# Changing a nanobody against a TonB C-terminal domain-containing protein

The target, a TonB C-terminal domain-containing protein from Bacteroidota: MKTASCLIICMLYLGFVHSYSQTNQQVTIQQEAQFPGGDQALIKYLYENMHWPEDIKGNVIDDQCMISLDVRADSMVENIVFLKKVGYGIDQQISELLKRKKFVPSIQNNIPVKMNIMLTIPIQYRKK

The starting nanobody: EVQLVESGGGLVQAGGSLRLSCVASGIGANLEIAAWYRQPPGNERDWVATILGGSLYYADSVKGRFTVSRDNAKNTLYLQMNSLEPEDTATYYCWDAINPIWGQGTLVTVSS

Predicted structure:
Amino acid sequence: MKTASCLIICMLYLGFVHSYSQTNQQVTIQQEAQFPGGDQALIKYLYENMHWPEDIKGNVIDDQCMISLDVRADSMVENIVFLKKVGYGIDQQISELLKRKKFVPSIQNNIPVKMNIMLTIPIQYRKK
Amino acid sequence: EVQLVESGGGLVQAGGSLRLSCVASGIGANLEIAAWYRQPPGNERDWVATILGGSLYYADSVKGRFTVSRDNAKNTLYLQMNSLEPEDTATYYCWDAINPIWGQGTLVTVSS
């Protein structure tokens, strides 16, 4: 093998070390804040625990609740702000249910940090 | 840091009108997704209206009487309040969803 082949192998190792150094560089955001299990788990949790109203206009609710909240580094939810309410007492129930659940916090540079997230929760209910 | 300053509150007779302004300032200031809230004396803050890009949402209690709008050039959110009632008496707050912060509020008093 020539010296040039040794340099190519060293470049591949340096490229791998460069790539390993880049992968060893702390990623700014290693994990986003979210409900444990993601959006489908969130919807299931809310729907299983809500009491649906009897006094609705018409037979159907087909709407969405839009929420901003903070997920603290300790997994607790705070600072819930509605961008859109549905009414019928649904919004208050959602707020209470979210406060009872530990979320997955954001992890940045290997440290849990507070992060604001926005949730859009479909509210689909048919009265019988 | 983004800052929000509400203005335009005051004393008005029932049936009157007011226009509130919320001016956003600072690097990254943007009111593309923003809301108006109000806090009646001794009560919790309650949602009034939201602008979300091109969509407008209103609480049932103000629908048809209040109009939210935005002036992009001035980085200002407006709340036009018509047909005011005594139950509209509250401190009105602007909230920026993109930079989650509250303004200091502006007091609206509606006399009978």

The site lies mainly on target strands carrying Q64, M66, S68, D70, V81 to K85, N116 and M118, with N79 in a loop. Numbering is sequential along each chain, not by an antibody scheme. All structures here are modeled, so every effect on binding is a prediction rather than a measurement. Each variant is built on, and compared with, the best design so far.

## L to F at position 52

Binder L52, in CDR2, only grazes target M66. What does an aromatic ring do here?

The variant ranks higher, and F52 is carried forward. It rests against M66, probably because the larger ring better reaches that nonpolar side chain.

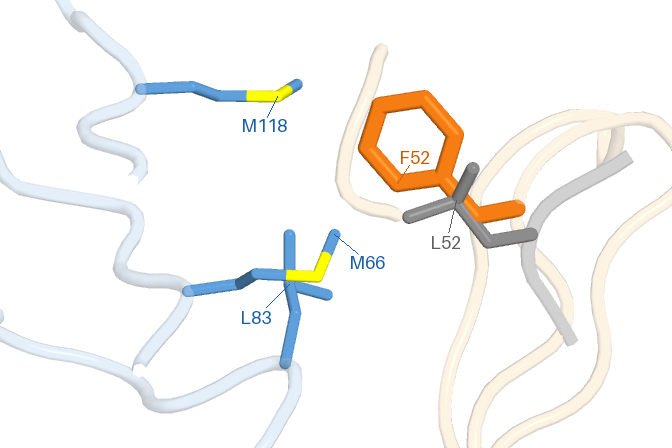
L to F at position 52, with the old side chain gray, the new one orange, and target M66, L83 and M118 blue. Each close-up shows one of several predicted models, with close polar atoms joined by dashes; the discussion ignores those that don't recur across predictions.

## A to Q at position 97, P to H at position 100

In CDR3, A97 touches target L83 and P100 touches target N116. How do larger, polar side chains fare?

The pair is predicted to be strongly deleterious and is dropped. No reliable pose emerges, so neither change can be singled out.

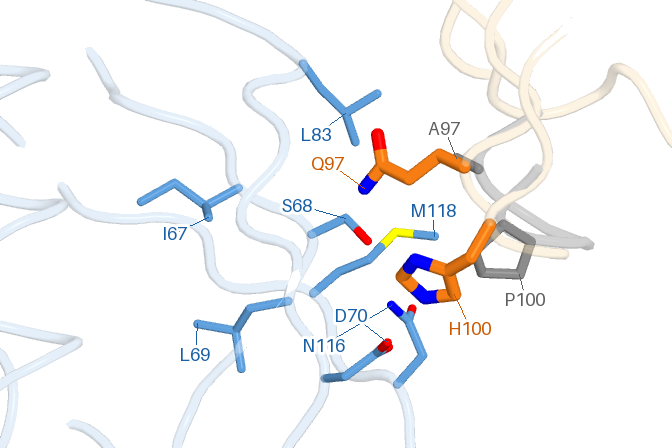
A to Q at position 97 and P to H at position 100, laid onto the earlier pose near target D70, L83 and N116.

## Y to V at position 57

Y57, in CDR2, lies against target M66 and K84. Can a small, branched side chain stand in?

Predicted affinity is far lower, and Y57 stays. The model cannot place this variant with confidence; valine may be too short to span both target residues.

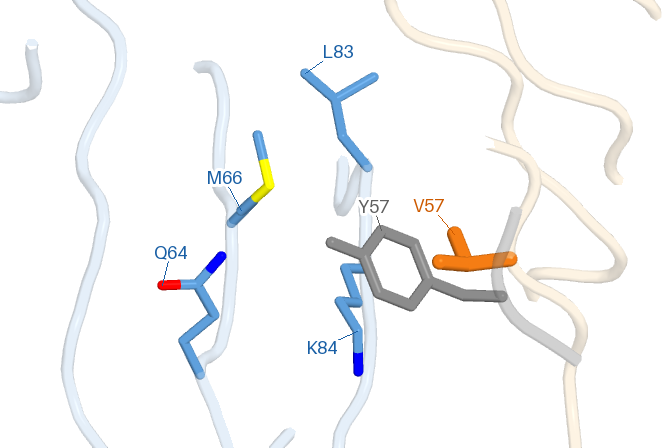
Y to V at position 57, near target M66 and K84.

## Y to H at position 57

What if histidine takes over Y57's place beside target M66 and K84?

The change is predicted to be neutral and is not adopted. H57 keeps both contacts, suggesting that a flat ring matters more than tyrosine's hydroxyl.

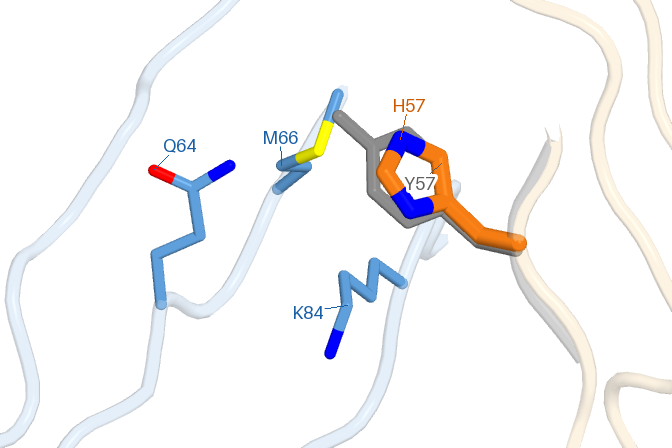
Y to H at position 57, near target Q64, M66 and K84.

## I to F at position 33, W to F at position 95

I33, in CDR1, meets target L83 and M118, while W95, in CDR3, meets target V81. What follows when both become phenylalanine?

The variant ranks better, and both changes are kept. The binder settles differently: F95 touches target S68, V81 and L83, F52 gains L83, and F33 has no consistent partner. A smaller ring at 95 may allow a closer fit, though neither change is tested alone.

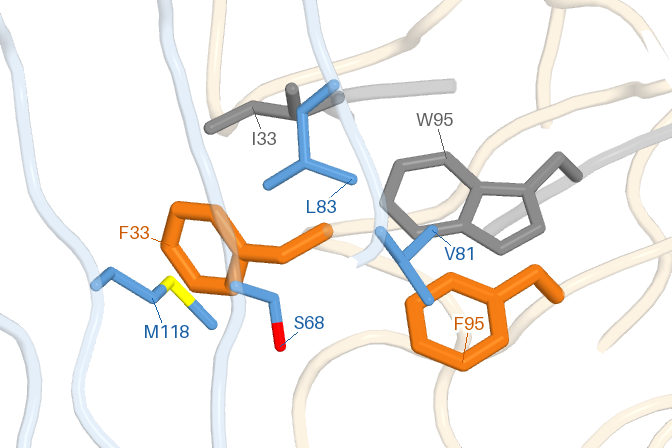
W to F at position 95 and I to F at position 33, near target S68, V81, L83 and M118.

## F to V at position 52, F to Y at position 95, N to E at position 99, P to K at position 100

F52 covers target M66, L83 and M118, and F95 covers S68, V81 and L83. N99 brushes target H18, and P100 meets N116. How does this more polar combination fare?

It is predicted to weaken binding greatly and is discarded. No dependable pose results. Losing the ring at 52 could contribute, but the four effects cannot be separated.

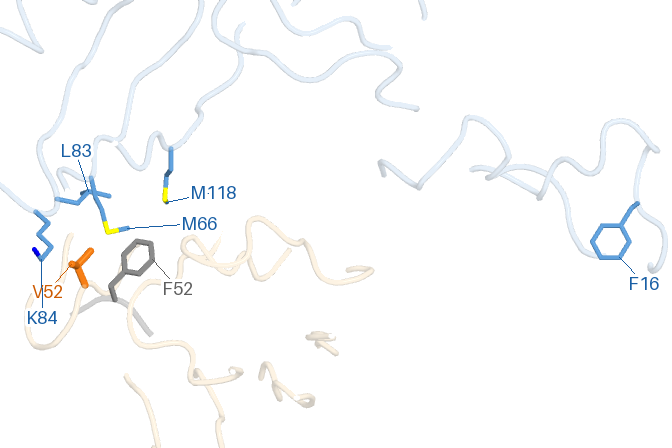
F to V at position 52, near target M66, L83 and M118.

## S to E at position 55, Y to H at position 57, I to S at position 98, P to T at position 100

S55, in CDR2, has no regular partner, and Y57 touches target M66 and K84. The backbone of I98 hydrogen-bonds to target H18, and P100 rests on N116. What do polar replacements do?

The variant ranks higher, and all four are carried forward. T100 hydrogen-bonds to target D70 and N116 and touches N79. H57 keeps tyrosine's contacts, E55 skims target M66, and S98 skims N116 and M118. Binder F33 and A97 also gain M118. The new hydrogen bonds are a plausible reason, but no variant isolates their effect.

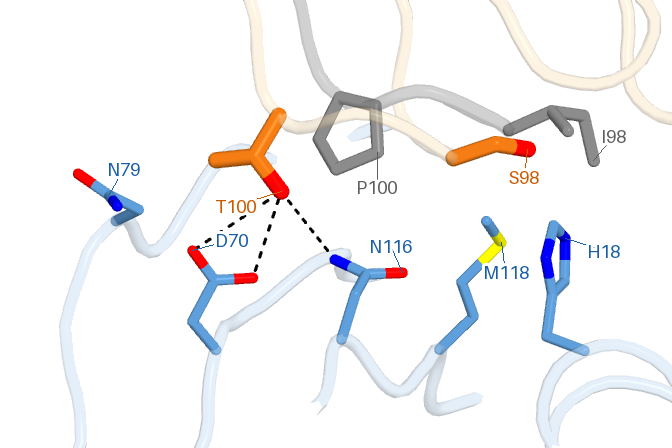
P to T at position 100 and I to S at position 98, near target H18, D70, N79, N116 and M118.

## F to P at position 33, E to L at position 55, F to Q at position 95, T to D at position 100

F33 touches target M118, E55 skims M66, F95 covers V81 and L83, and T100 bonds to D70 and N116. What happens when all four change?

The variant ranks far worse and is set aside. It binds in another modeled pose, with P33 on target V81 and L83, D100 in a salt bridge with K85, Q95 just reaching K85, and L55 without a steady partner. Losing F95's nonpolar surface and putting an acid near target D70 may both disfavor the earlier pose.

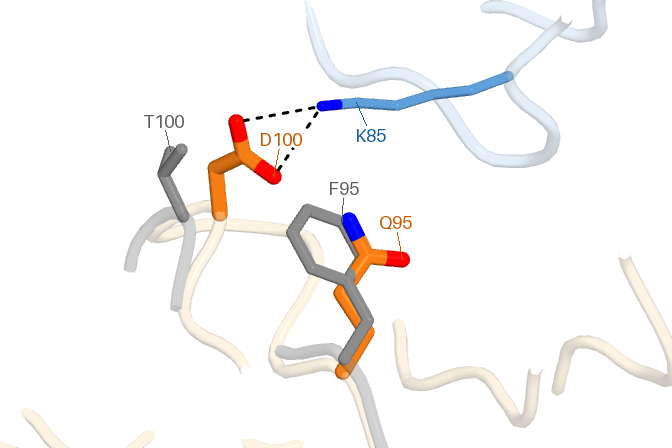
T to D at position 100 and F to Q at position 95, with the old binder laid onto the new pose near target K85.

## F to P at position 95

F95 sits against target V81 and L83. Can proline do that job?

The change is predicted to be strongly deleterious, so F95 remains. No trustworthy pose is found. Proline has less reach and may also distort the backbone at the base of CDR3.

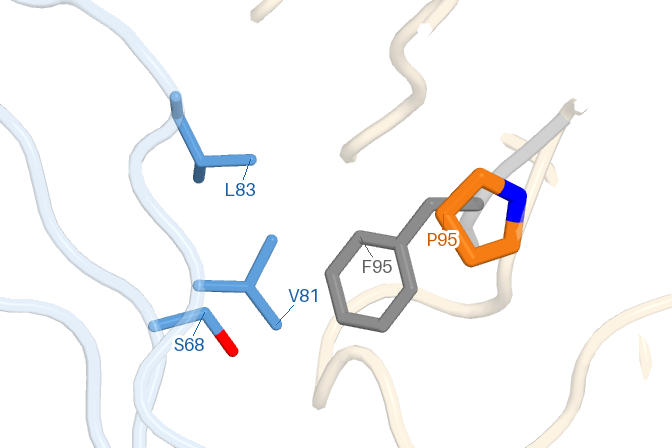
F to P at position 95, laid onto the earlier pose near target S68, V81 and L83.

## F to Y at position 33

F33 leans on target M118. Does adding a hydroxyl matter?

Predicted affinity is about the same, and F33 stays. Y33 keeps the M118 contact, presumably through the ring they share.

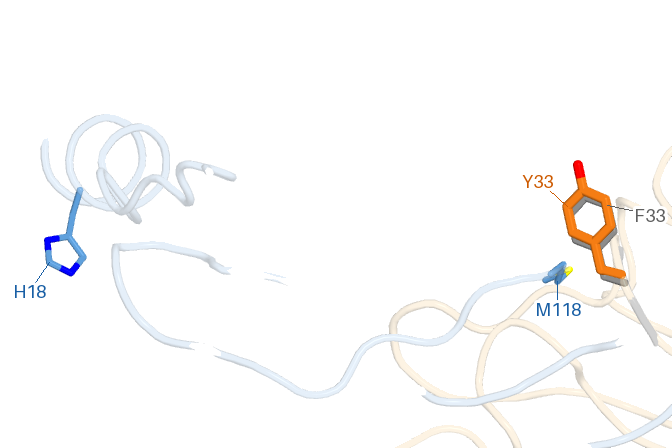
F to Y at position 33, near target H18 and M118.

## A to P at position 35, T to W at position 50, F to V at position 52, F to S at position 95

All four binder residues meet target L83: A35 faintly, T50 with a hydrogen bond to its backbone, and F52 and F95 with their rings. Can this cluster be rebuilt?

The variant ranks far lower and is dropped. Its placement is uncertain. Removing two rings while adding bulk at 50 probably spoils the fit around L83.

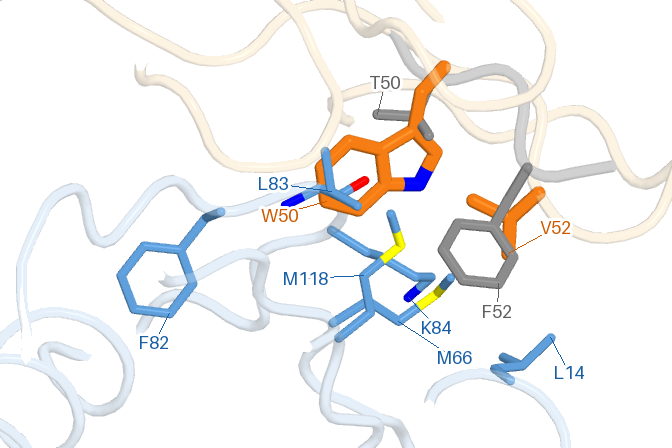
F to V at position 52 and T to W at position 50, laid onto the earlier pose near target M66, L83 and M118.

## T to S at position 100

T100 hydrogen-bonds to target D70 and N116 and touches N79. Does its methyl group count?

The change is predicted to be neutral, and T100 is retained. S100 holds only the D70 bond, while binder F95 and the A97 backbone pick up target S68. A small hydroxyl side chain seems sufficient.

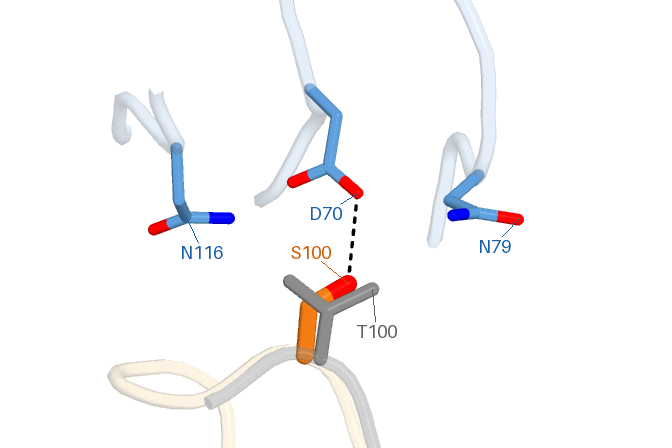
T to S at position 100, near target D70, N79 and N116.

## F to S at position 33, A to F at position 97

F33 touches target M118. A97 touches target L83 and M118, and its backbone bonds to N116. What if 33 loses a ring and 97 gains one?

Predicted affinity falls sharply, and neither change is kept. The model settles on no convincing pose. Crowding at 97 would fit the earlier glutamine result, but both variants carry a second change.

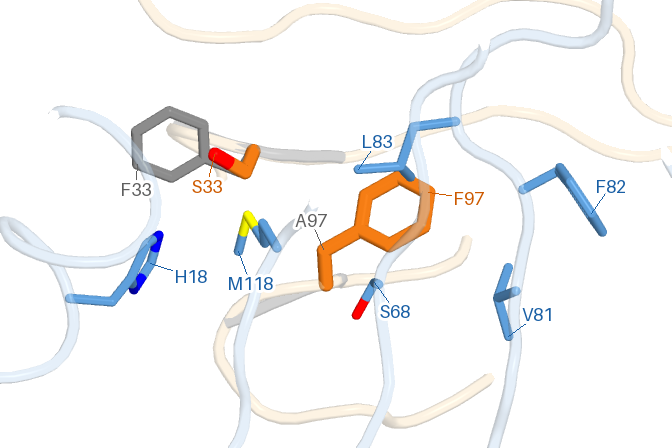
A to F at position 97 and F to S at position 33, laid onto the earlier pose near target S68, L83 and M118.

## A to S at position 35, S to L at position 98

A35, in CDR1, lightly touches target L83, as S98 does target N116 and M118. How does this pair of changes fare?

It ranks far worse and is discarded. S35 still only grazes L83, and L98 rests on M118. Binder T100 still touches target N116 but loses both hydrogen bonds and its N79 contact. Leucine may displace CDR3, although the similarly sized isoleucine was tolerated earlier and S35 could share responsibility.

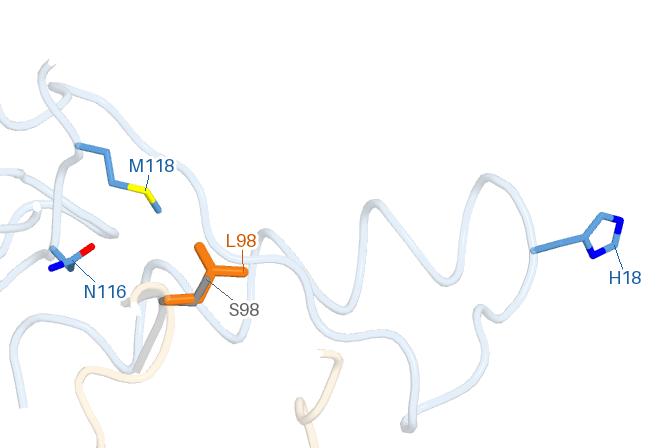
S to L at position 98, near target H18, N116 and M118.

## T to Y at position 50, F to W at position 95

T50 bonds to the backbone of target L83, and F95 covers V81 and L83. What do bulkier side chains do?

They are predicted to weaken binding severely and are not kept. No credible pose appears. Since earlier designs accommodate W95, Y50 is the likelier cause, though this is unproven.

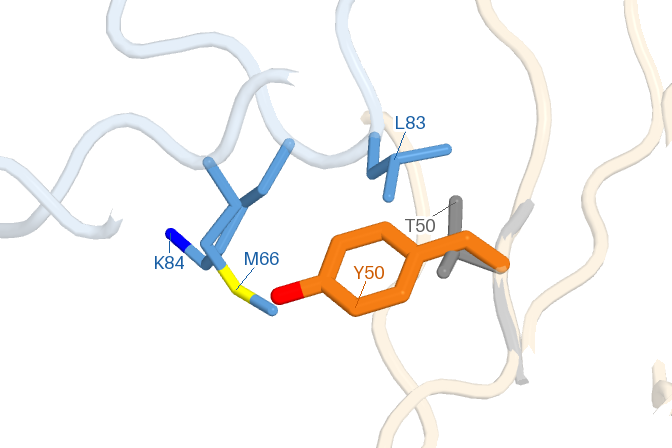
T to Y at position 50, laid onto the earlier pose near target M66, L83 and K84.

## F to L at position 95

Can leucine replace the F95 ring against target V81 and L83?

The variant ranks lower, so F95 stays. L95 keeps V81 but loses L83. Binder Y37 loses target V81, A97 loses M118, and T100 loses its D70 bond, although the A97 backbone gains one to S68. Leucine apparently fills this space less well, unsettling its neighbors.

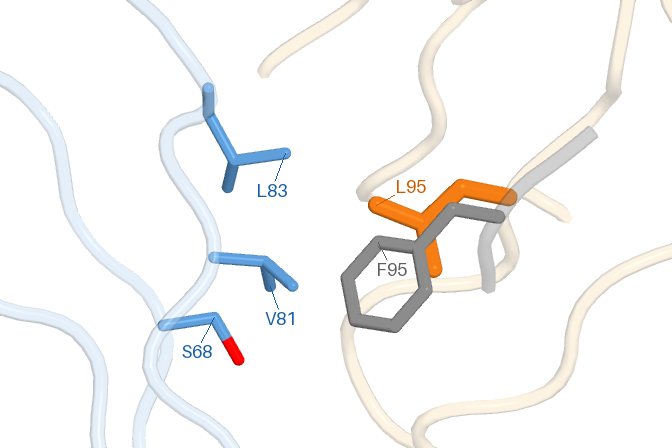
F to L at position 95, near target S68, V81 and L83.

## The overall best design

The best design carries F33, F52, E55, H57, F95, S98 and T100. It ranks far higher than the start, and its interface is modeled with confidence.

Its sequence: EVQLVESGGGLVQAGGSLRLSCVASGIGANLEFAAWYRQPPGNERDWVATIFGGELHYADSVKGRFTVSRDNAKNTLYLQMNSLEPEDTATYYCFDASNTIWGQGTLVTVSS

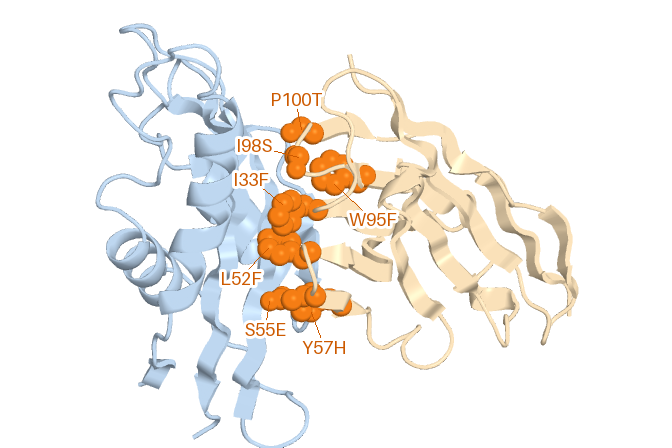
The final complex, with the target pale blue, the binder pale orange, and side chains that differ from the start as orange spheres.

## What this target wants from a binder

The predictions favor nonpolar cover over target M66, V81, L83 and M118. That means phenylalanine at binder positions 52 and 95, phenylalanine or tyrosine at 33, and tyrosine or histidine at 57, beside target M66 and K84. At 100, they favor threonine or serine within hydrogen-bonding reach of target D70.

Framework residues, never varied here, complete the modeled interface. Binder Y37 and W102 touch target V81, Y37 bonds to the F82 backbone, W47 lies along L83 to K85, and D46 forms a salt bridge with K85.

The predictions disfavor valine at 57 and proline or leucine at 95. On the weaker evidence of combined changes, they also argue against shrinking F52, enlarging T50 or A97, placing a charge at 100, or pairing S35 with L98.